The target is alkylmercury lyase from Actinomycetes, possibly a single domain of it: MELRVLAVPDCPNLPLLLHRLRRALPEALAGDVVVDTVRNEAQAARLGMHGSPTLLVDGRDPFAPSGDTPTGLASRTYRGADGHAEGAPSVAQLVDAVRSPRGGRTTAPPP

The starting binder is a 124-residue nanobody: EVQLLESGGGEVQPGGSLRLSCAASGFLFSTSMMSWYRQAPGKQREWVSIINSDGRTIYAESVKGRFTISRDNAKNTLYLQMSSLRAEDTAVYYCARAEVRNGRSDFRNIYPYWGQGTLVTVKP

Predicted structure:
Amino acid sequence: MELRVLAVPDCPNLPLLLHRLRRALPEALAGDVVVDTVRNEAQAARLGMHGSPTLLVDGRDPFAPSGDTPTGLASRTYRGADGHAEGAPSVAQLVDAVRSPRGGRTTAPPP
Amino acid sequence: EVQLLESGGGEVQPGGSLRLSCAASGFLFSTSMMSWYRQAPGKQREWVSIINSDGRTIYAESVKGRFTISRDNAKNTLYLQMSSLRAEDTAVYYCARAEVRNGRSDFRNIYPYWGQGTLVTVKP
Repeated sequence: MELRVLAVPDCPNLPLLLHRLRRALPEALAGDVVVDTVRNEAQAARLGMHGSPTLLVDGRDPFAPSGDTPTGLASRTYRGADGHAEGAPSVAQLVDAVRSPRGGRTTAPPP
Repeated sequence: EVQLLESGGGEVQPGGSLRLSCAASGFLFSTSMMSWYRQAPGKQREWVSIINSDGRTIYAESVKGRFTISRDNAKNTLYLQMSSLRAEDTAVYYCARAEVRNGRSDFRNIYPYWGQGTLVTVKP
């Protein structure tokens, strides 16, 4: 599993994301996260950053906006279970995103 | 050479207030993202608050509403105003400067530059 975090240099939500991601990951995976600094819109487009910060799990954004949303350097918002917008996903959201990233399904058929 | 020097710690009663300062030198303070961390005896170092270069602030849930981070770019100084202090706030408080590097890194340590710390003791 490849974990990559994309952020602009002065993004205050990058430490928030990393703090929560540390709590979501097994200790063995913590040293394998790559942090890429994105400084311009051409880099954002090449790397698939739809606002700062962005988490990529095996090259995919598990919180991807609609397919028409442009890449860019703007601050990104995430909506938690309580409906409030924040600058990073919740720990619970990050656990779900990294637990079964390659198409894992958590929905069981009803009995 | 990056230098960070915390001060303003001391003993305080529950419900009291303290203001911590961090004098910074050796880098361009006005464009740096700065943070406070703390470490209680026998515990892991814990993130407290962050302020970016444009003054946007974020707080850990445990201190939100009680602590205020601020900066004075003219004096190269970071502050933490602490109020409504509780016994669980007893810790060594550290000033830290963020450095986000490209490439593979241990993301647990995006703050390679730390001060020596200042002790805050909230009496039982």

The site includes a target loop at Asp10 to Pro12, a helical stretch from Asn13 to Arg23, and a segment running through Glu27, Gly31 and Asp32 into a strand at Val34 to Thr37. Numbering is sequential along each chain and follows no antibody scheme. All structures and outcomes here come from computation, not measurement.

Each round changes the parent sequence, meaning the best design so far, and is compared with it. The nanobody's three variable loops are called CDR1, CDR2 and CDR3.

## Round 1: Positions 101, 103 and 107

With Arg101Leu, Gly103Leu and Phe107Trp in CDR3, the nanobody is predicted to bind worse. The changes add hydrophobic surface, but neither design settles into a reliable pose, so contacts cannot explain the loss.

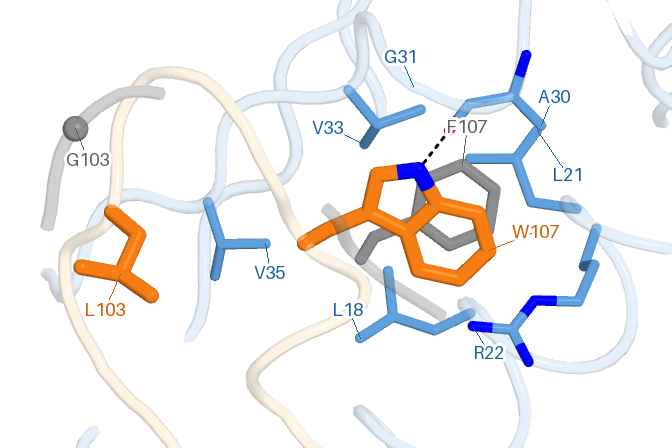
Phe107Trp and Gly103Leu, with old side chains in gray, new ones in orange, and target residues including Leu18, Arg22 and Val35 in blue. Only one of the repeated predictions is pictured each time, with dashes for its possible hydrogen bonds; only those that persist from model to model count as bonds in the text.

## Round 2: Positions 106 and 111

Asp106Ile and Tyr111Met lower predicted affinity. CDR3 gives up a negative charge and an aromatic ring, and its placement on the target remains uncertain.

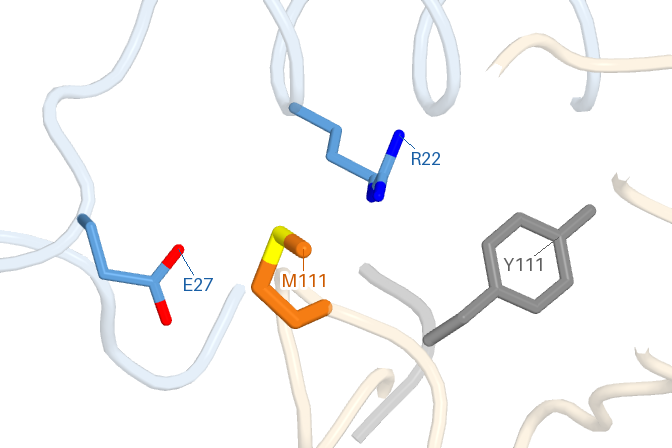
Tyr111Met near target Arg22 and Glu27, with the old binder laid onto the new pose.

## Round 3: Positions 33, 53 and 111

The combination of Met33Ile, Ser53Asn and Tyr111Val, one change in each CDR, underperforms in silico. There is still no trustworthy interface to inspect, and no single change can be blamed.

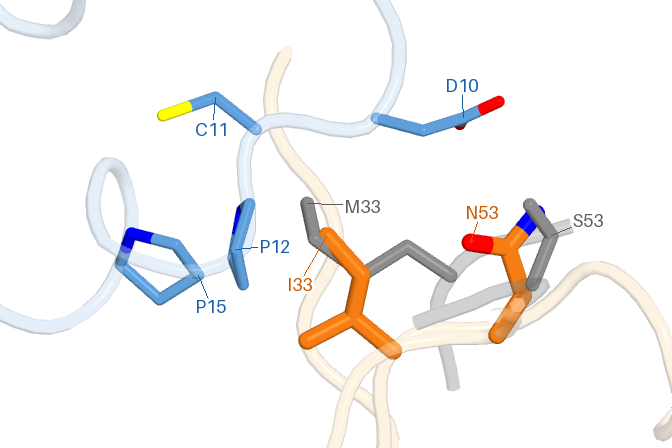
Met33Ile and Ser53Asn beside target Asp10, Cys11, Pro12 and Pro15.

## Round 4: Positions 53, 58 and 103

Ser53Asp and Ile58Met in CDR2 join Gly103Asp in CDR3, and predicted affinity falls. Without a dependable pose, the role of the added negative charges is unknown. The starting design remains the parent sequence.

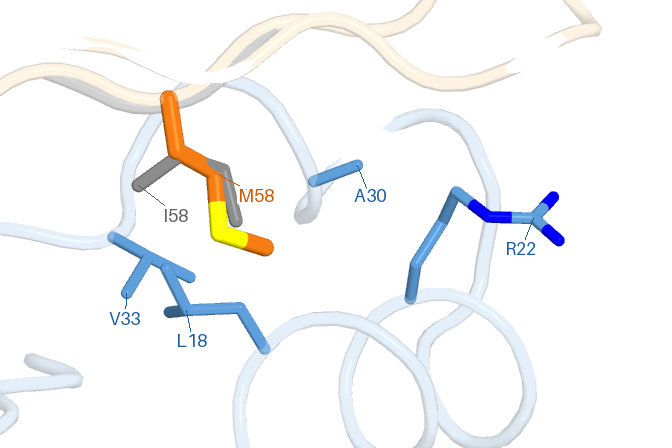
Ile58Met near target Leu18, Arg22, Ala30 and Val33, with the old binder laid onto the new pose.

## Round 5: Position 105

With Ser105Phe alone in CDR3, predicted affinity rises sharply. A well-defined pose appears where there was none: Phe105 rests against target Leu18, Val33 and Val35, and its backbone hydrogen-bonds to that of Val33.

Serine has the same backbone groups, so the likely difference is the ring, which can cover nonpolar surface between the target's helix and strand and hold the loop in position. This variant becomes the parent sequence.

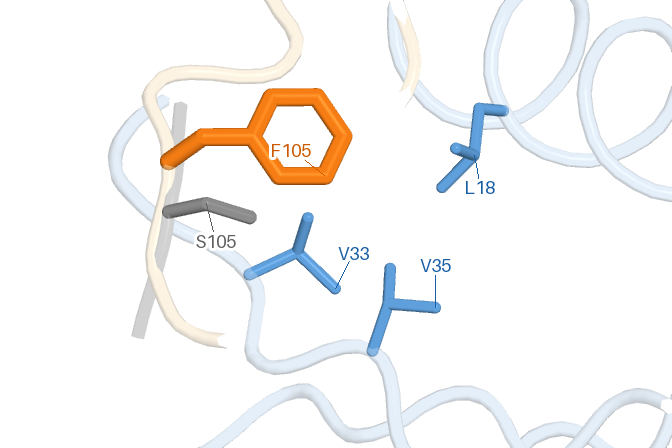
Ser105Phe with target Leu18, Val33 and Val35.

## Round 6: Positions 105 and 110

Phe105Val and Ile110Tyr leave predicted affinity about level. Val105 keeps the backbone bond to target Val33 but loses the ring's packing. Tyr110 trades contact with target Pro15 and Leu18 for a backbone hydrogen bond to Arg22.

Elsewhere, binder Ile50 and Asn52 gain contact with target Pro15 and Pro12, while binder Asn102 loses its bond to target Thr37. Gains may be offsetting losses, so this does not show that valine alone can replace the ring. The parent sequence keeps Phe105 and Ile110.

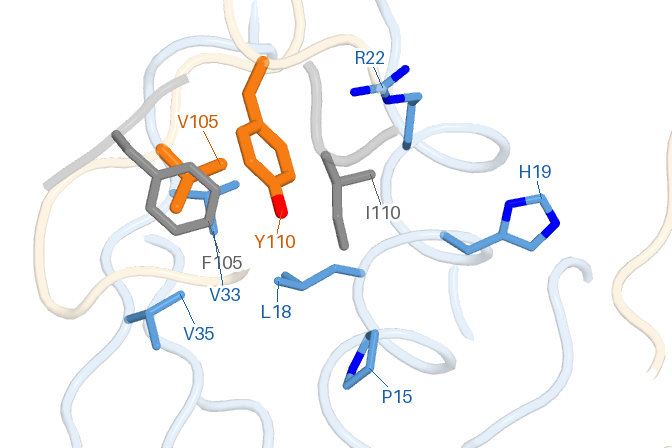
Phe105Val and Ile110Tyr with target residues including Pro15, Leu18, Arg22 and Val33.

## Round 7: Position 103

The single change Gly103Ala makes predicted affinity fall steeply. Gly103 forms a backbone-to-backbone hydrogen bond with target Val35, whereas the alanine variant cannot be placed reliably. Glycine allows close approaches and backbone angles that other residues find costly, which may help CDR3 lie along the strand.

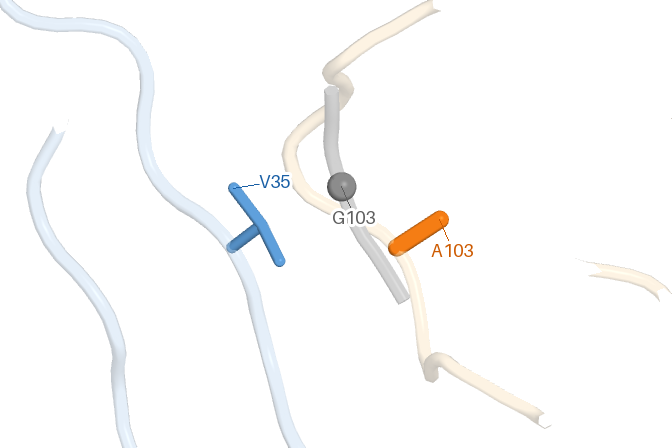
Gly103Ala beside target Val35.

## Round 8: Position 33

Carrying only Met33Ile in CDR1, the variant is predicted to bind far worse. Met33 lies against target Asp10, Cys11 and Pro15, and with isoleucine the pose becomes uncertain. A stiffer, branched side chain may be hard to accommodate in this particular parent sequence, though the contacts do not show why.

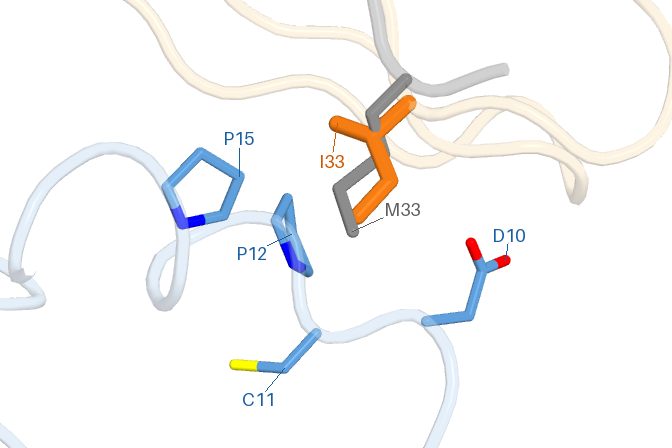
Met33Ile with target Asp10, Cys11, Pro12 and Pro15.

## Round 9: Positions 104, 106 and 107

Arg104Lys, Asp106Asn and Phe107Leu together increase predicted affinity. Lys104 preserves the salt bridge to target Asp32. Binder Asp106 sat close to that same negative charge, while neutral Asn106 contacts target Gly31, plausibly relieving a repulsion.

Leu107 keeps contact with target Arg22 and Val33, leaves Leu25, reaches Leu18 and Leu21, and forms a backbone hydrogen bond with Gly31. Binder Arg108 also gains a bond to the backbone of target Glu27. The credit cannot be divided, and all three changes enter the parent sequence.

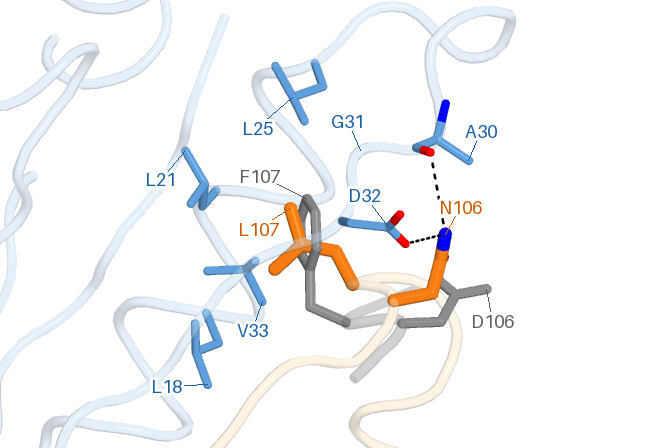
Phe107Leu and Asp106Asn among target residues including Leu18, Leu21, Gly31 and Asp32.

## Round 10: Positions 56, 58 and 108

After Arg56Glu, Ile58Gly and Arg108Ile, predicted affinity decreases. Glu56 only grazes target Pro12, where arginine packed, and Gly58 gives up Pro12 and Asn13. Ile108 removes a positive charge near target Arg22, but also loses the contact with Ala30 and the bond to Glu27.

New hydrogen bonds from binder Tyr37 and Glu61 to target His19 and Glu86 apparently do not make up for these losses.

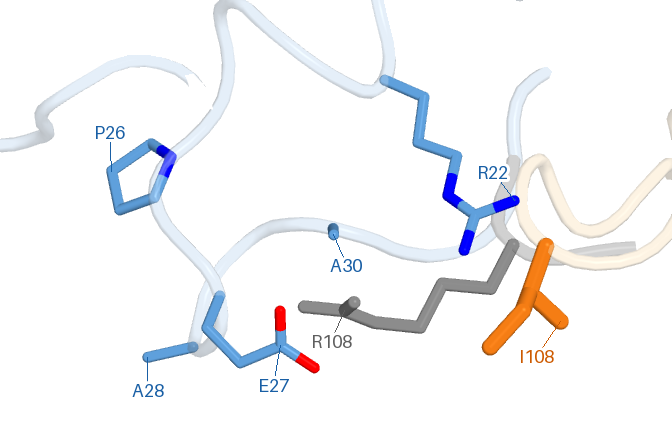
Arg108Ile near target residues including Arg22, Glu27 and Ala30.

## Round 11: Positions 33, 106 and 107

The variant with Met33Arg, Asn106Thr and Leu107Gln underperforms badly in silico. No convincing pose remains. In the parent sequence, Met33 covers target Pro12 and Pro15, and Leu107 sits among target Leu18, Leu21 and Val33. Burying charged or polar groups against such surfaces is costly, a likely explanation, although no change is isolated.

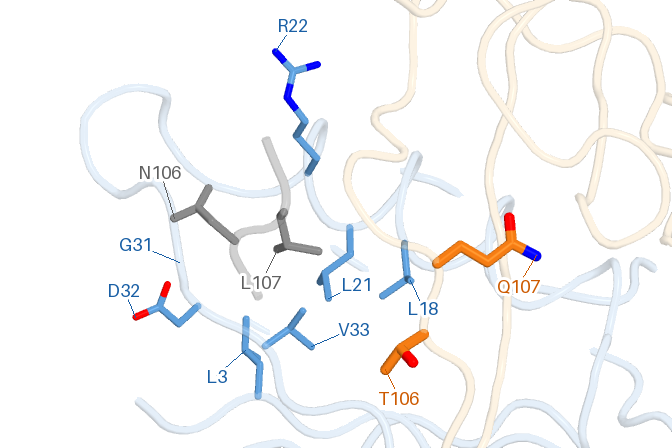
Leu107Gln and Asn106Thr near target Leu18, Leu21, Gly31 and Val33, with the variant laid onto the earlier design's pose.

## Round 12: Position 104

Lys104Arg leaves predicted affinity essentially unchanged. Both side chains touch target Asp32 and form a salt bridge with it, suggesting that either positive group serves here. The parent sequence retains lysine.

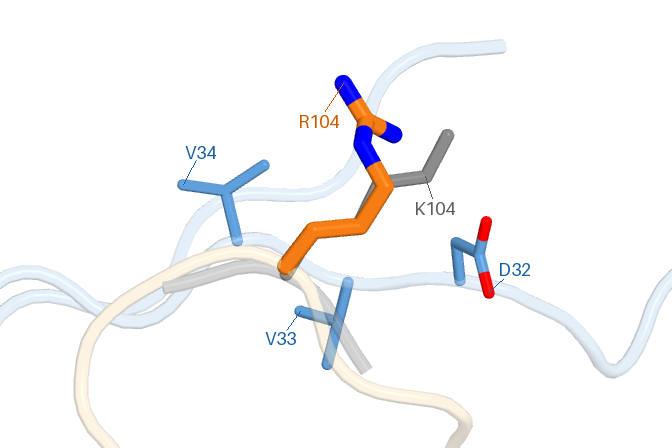
Lys104Arg with target Asp32, Val33 and Val34.

## Round 13: Positions 50 and 52

Ile50Met and Asn52Tyr in CDR2 bring a large fall in predicted affinity. Ile50 fits against target Pro12, Pro15 and Leu16, but Met50 finds no lasting contact. Tyr52 loses asparagine's hydrogen bond to the backbone of target Asp10 and merely brushes Pro12 and Leu16.

The losses spread: binder Tyr37, Trp47 and Ser53 lose interactions with target His19, Leu16 and Asp10, respectively. The new shapes may displace this whole face of the nanobody.

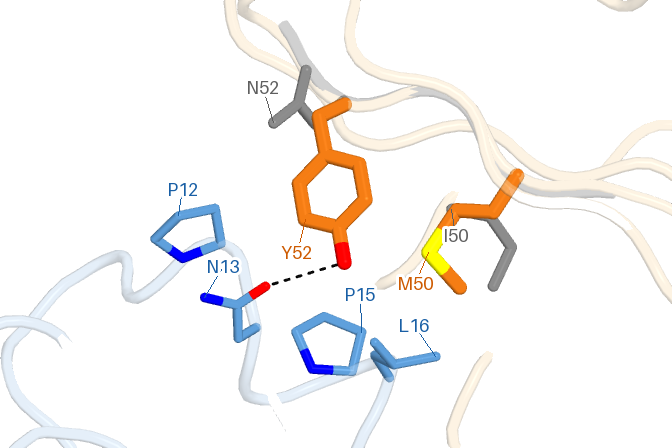
Asn52Tyr and Ile50Met near target Pro12, Asn13, Pro15 and Leu16, with the old binder laid onto the new pose.

## Round 14: Positions 103, 105 and 106

With Gly103Thr, Phe105Leu and Asn106Leu, the design is predicted to bind worse. The backbone bonds to target Val35 and Val33 survive, so the pairing does not strictly require glycine. However, Leu105 packs only against target Val35, no longer Leu18 or Val33, and Leu106 makes just glancing contact around target Gly31. Thinner packing probably contributes to the decline.

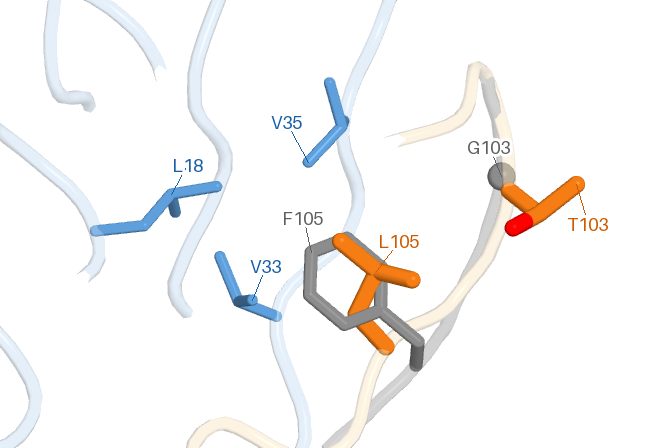
Phe105Leu and Gly103Thr with target Leu18, Val33 and Val35.

## Round 15: Positions 100, 105 and 110

Val100Leu, Phe105Thr and Ile110Val reduce predicted affinity. Leu100 still touches target Leu14 and Pro15 but loses Leu18 and Val35, and Thr105 retains only its backbone bond. Val110 adds contact with target Pro15, while binder Lys104 loses its salt bridge. Again, backbone pairing seems unable to replace hydrophobic cover between helix and strand.

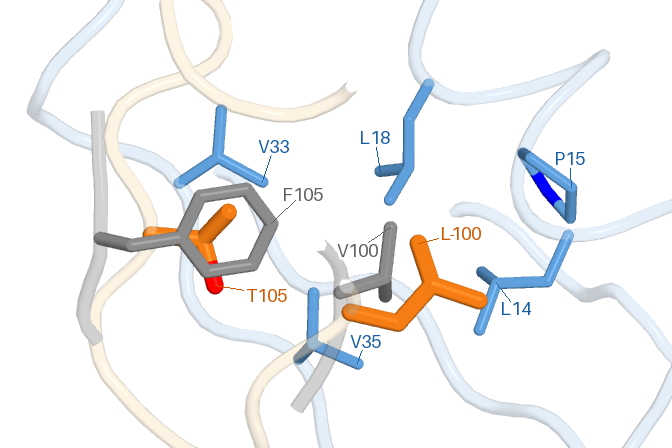
Phe105Thr and Val100Leu with target Leu14, Pro15, Leu18, Val33 and Val35.

## Round 16: Positions 56 and 107

When Arg56His accompanies Leu107Arg, predicted affinity drops sharply. His56 loses hold of target Pro12. Arg107 abandons target Leu18, Leu21 and Val33, instead touching Glu27 and making a backbone hydrogen bond to Arg22. Neighboring binder residues Phe105 and Arg108 lose interactions too. Together with the glutamine in round 11, this suggests that position 107 needs a nonpolar side chain.

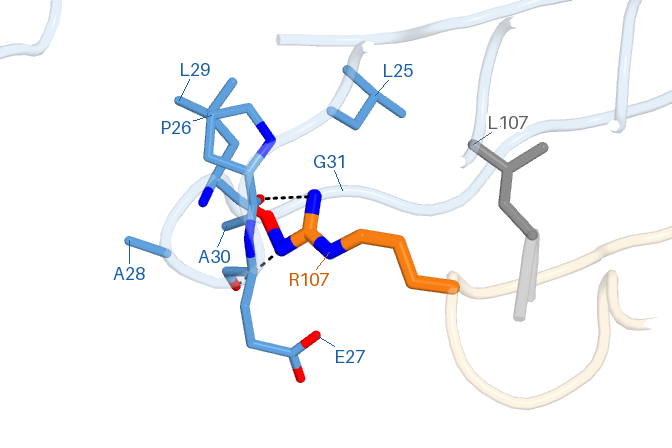
Leu107Arg beside the target segment from Leu25 to Gly31.

## Round 17: Positions 33 and 104

The variant with Met33Ile and Lys104Arg outperforms the parent sequence in silico. Ile33 keeps target Asp10 and Pro15 while releasing Cys11 and Pro12, and Arg104 maintains the salt bridge to target Asp32. Binder Leu107 shifts its backbone bond from target Gly31 to Ala30 and packs there too. Binder Ile110 gains target His19, while Phe105 loses its packing against target Val33.

Separately, Met33Ile was strongly unfavorable and Lys104Arg neutral. This variant differs from that of round 8 only by Asn106 and Leu107, so the effect of Ile33 appears to depend on CDR3. A better-seated loop may accommodate it, but the contacts do not settle the cause. Both changes are carried forward.

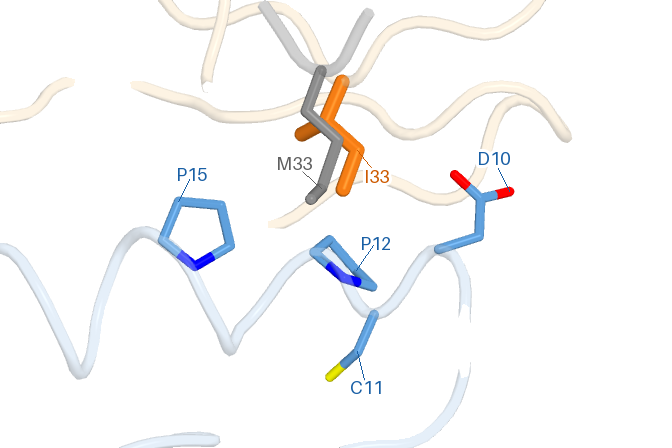
Met33Ile beside target Asp10, Cys11, Pro12 and Pro15.

## Round 18: Positions 58, 103 and 106

With Ile58Tyr, Gly103Met and Asn106Trp, predicted affinity decreases greatly. The pose is no longer reliable. Each change adds bulk at an existing contact: position 58 at target Pro12, Asn13 and Leu16, position 103 at Val35, and position 106 at Gly31. Crowding is a reasonable guess, but its source is unresolved.

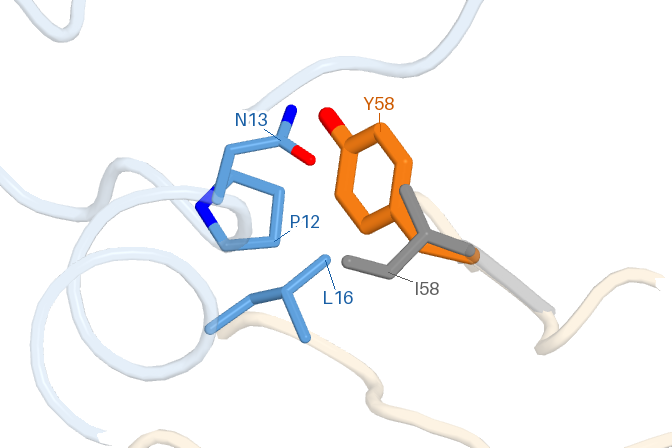
Ile58Tyr near target Pro12, Asn13 and Leu16, with the variant laid onto the earlier design's pose.

## What the target wants from a binder

The best design overall comes from round 17: EVQLLESGGGEVQPGGSLRLSCAASGFLFSTSIMSWYRQAPGKQREWVSIINSDGRTIYAESVKGRFTISRDNAKNTLYLQMSSLRAEDTAVYYCARAEVRNGRFNLRNIYPYWGQGTLVTVKP

It differs from the start by Met33Ile, Ser105Phe, Asp106Asn and Phe107Leu, and is predicted to bind far better, with a confidently modelled interface.

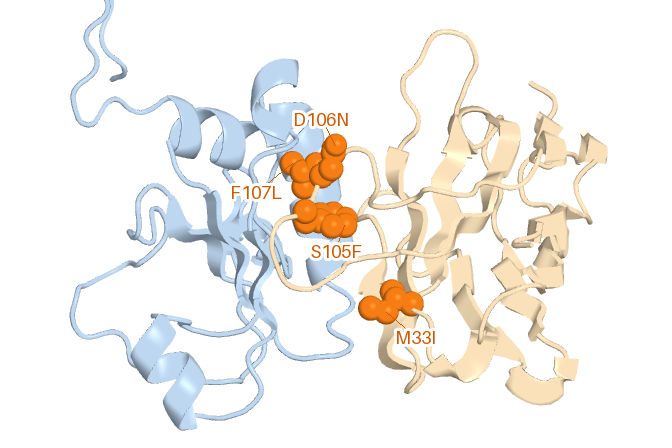
The final complex, with the target in pale blue, the binder in pale orange, and side chains that differ from the start as orange spheres.

The predictions favor a CDR3 that pairs its backbone with target Val33 and Val35 while covering the hydrophobic surface around Leu18. Phenylalanine at binder position 105 has the clearest individual support, flanked by nonpolar Val100, Leu107 and Ile110. Glycine is preferred at 103. Near target Asp32, the favored arrangement is lysine or arginine at 104 and a modest, neutral residue such as asparagine at 106.

A second patch covers the target from Asp10 to Leu16. Here the predictions favor compact hydrophobic side chains at binder Ile50 and Ile58, with hydrogen bonds from Asn52 and Ser53 to target Asp10. Binder position 33 suits methionine or isoleucine, depending on the rest of the sequence.

The predictions argue against polar or charged residues at 107, side chains at 103, added bulk at 52, and stripping the packing from 58 or 105. Most of those warnings come from combined changes, and a change that fails in one parent sequence may deserve another test once the interface has shifted.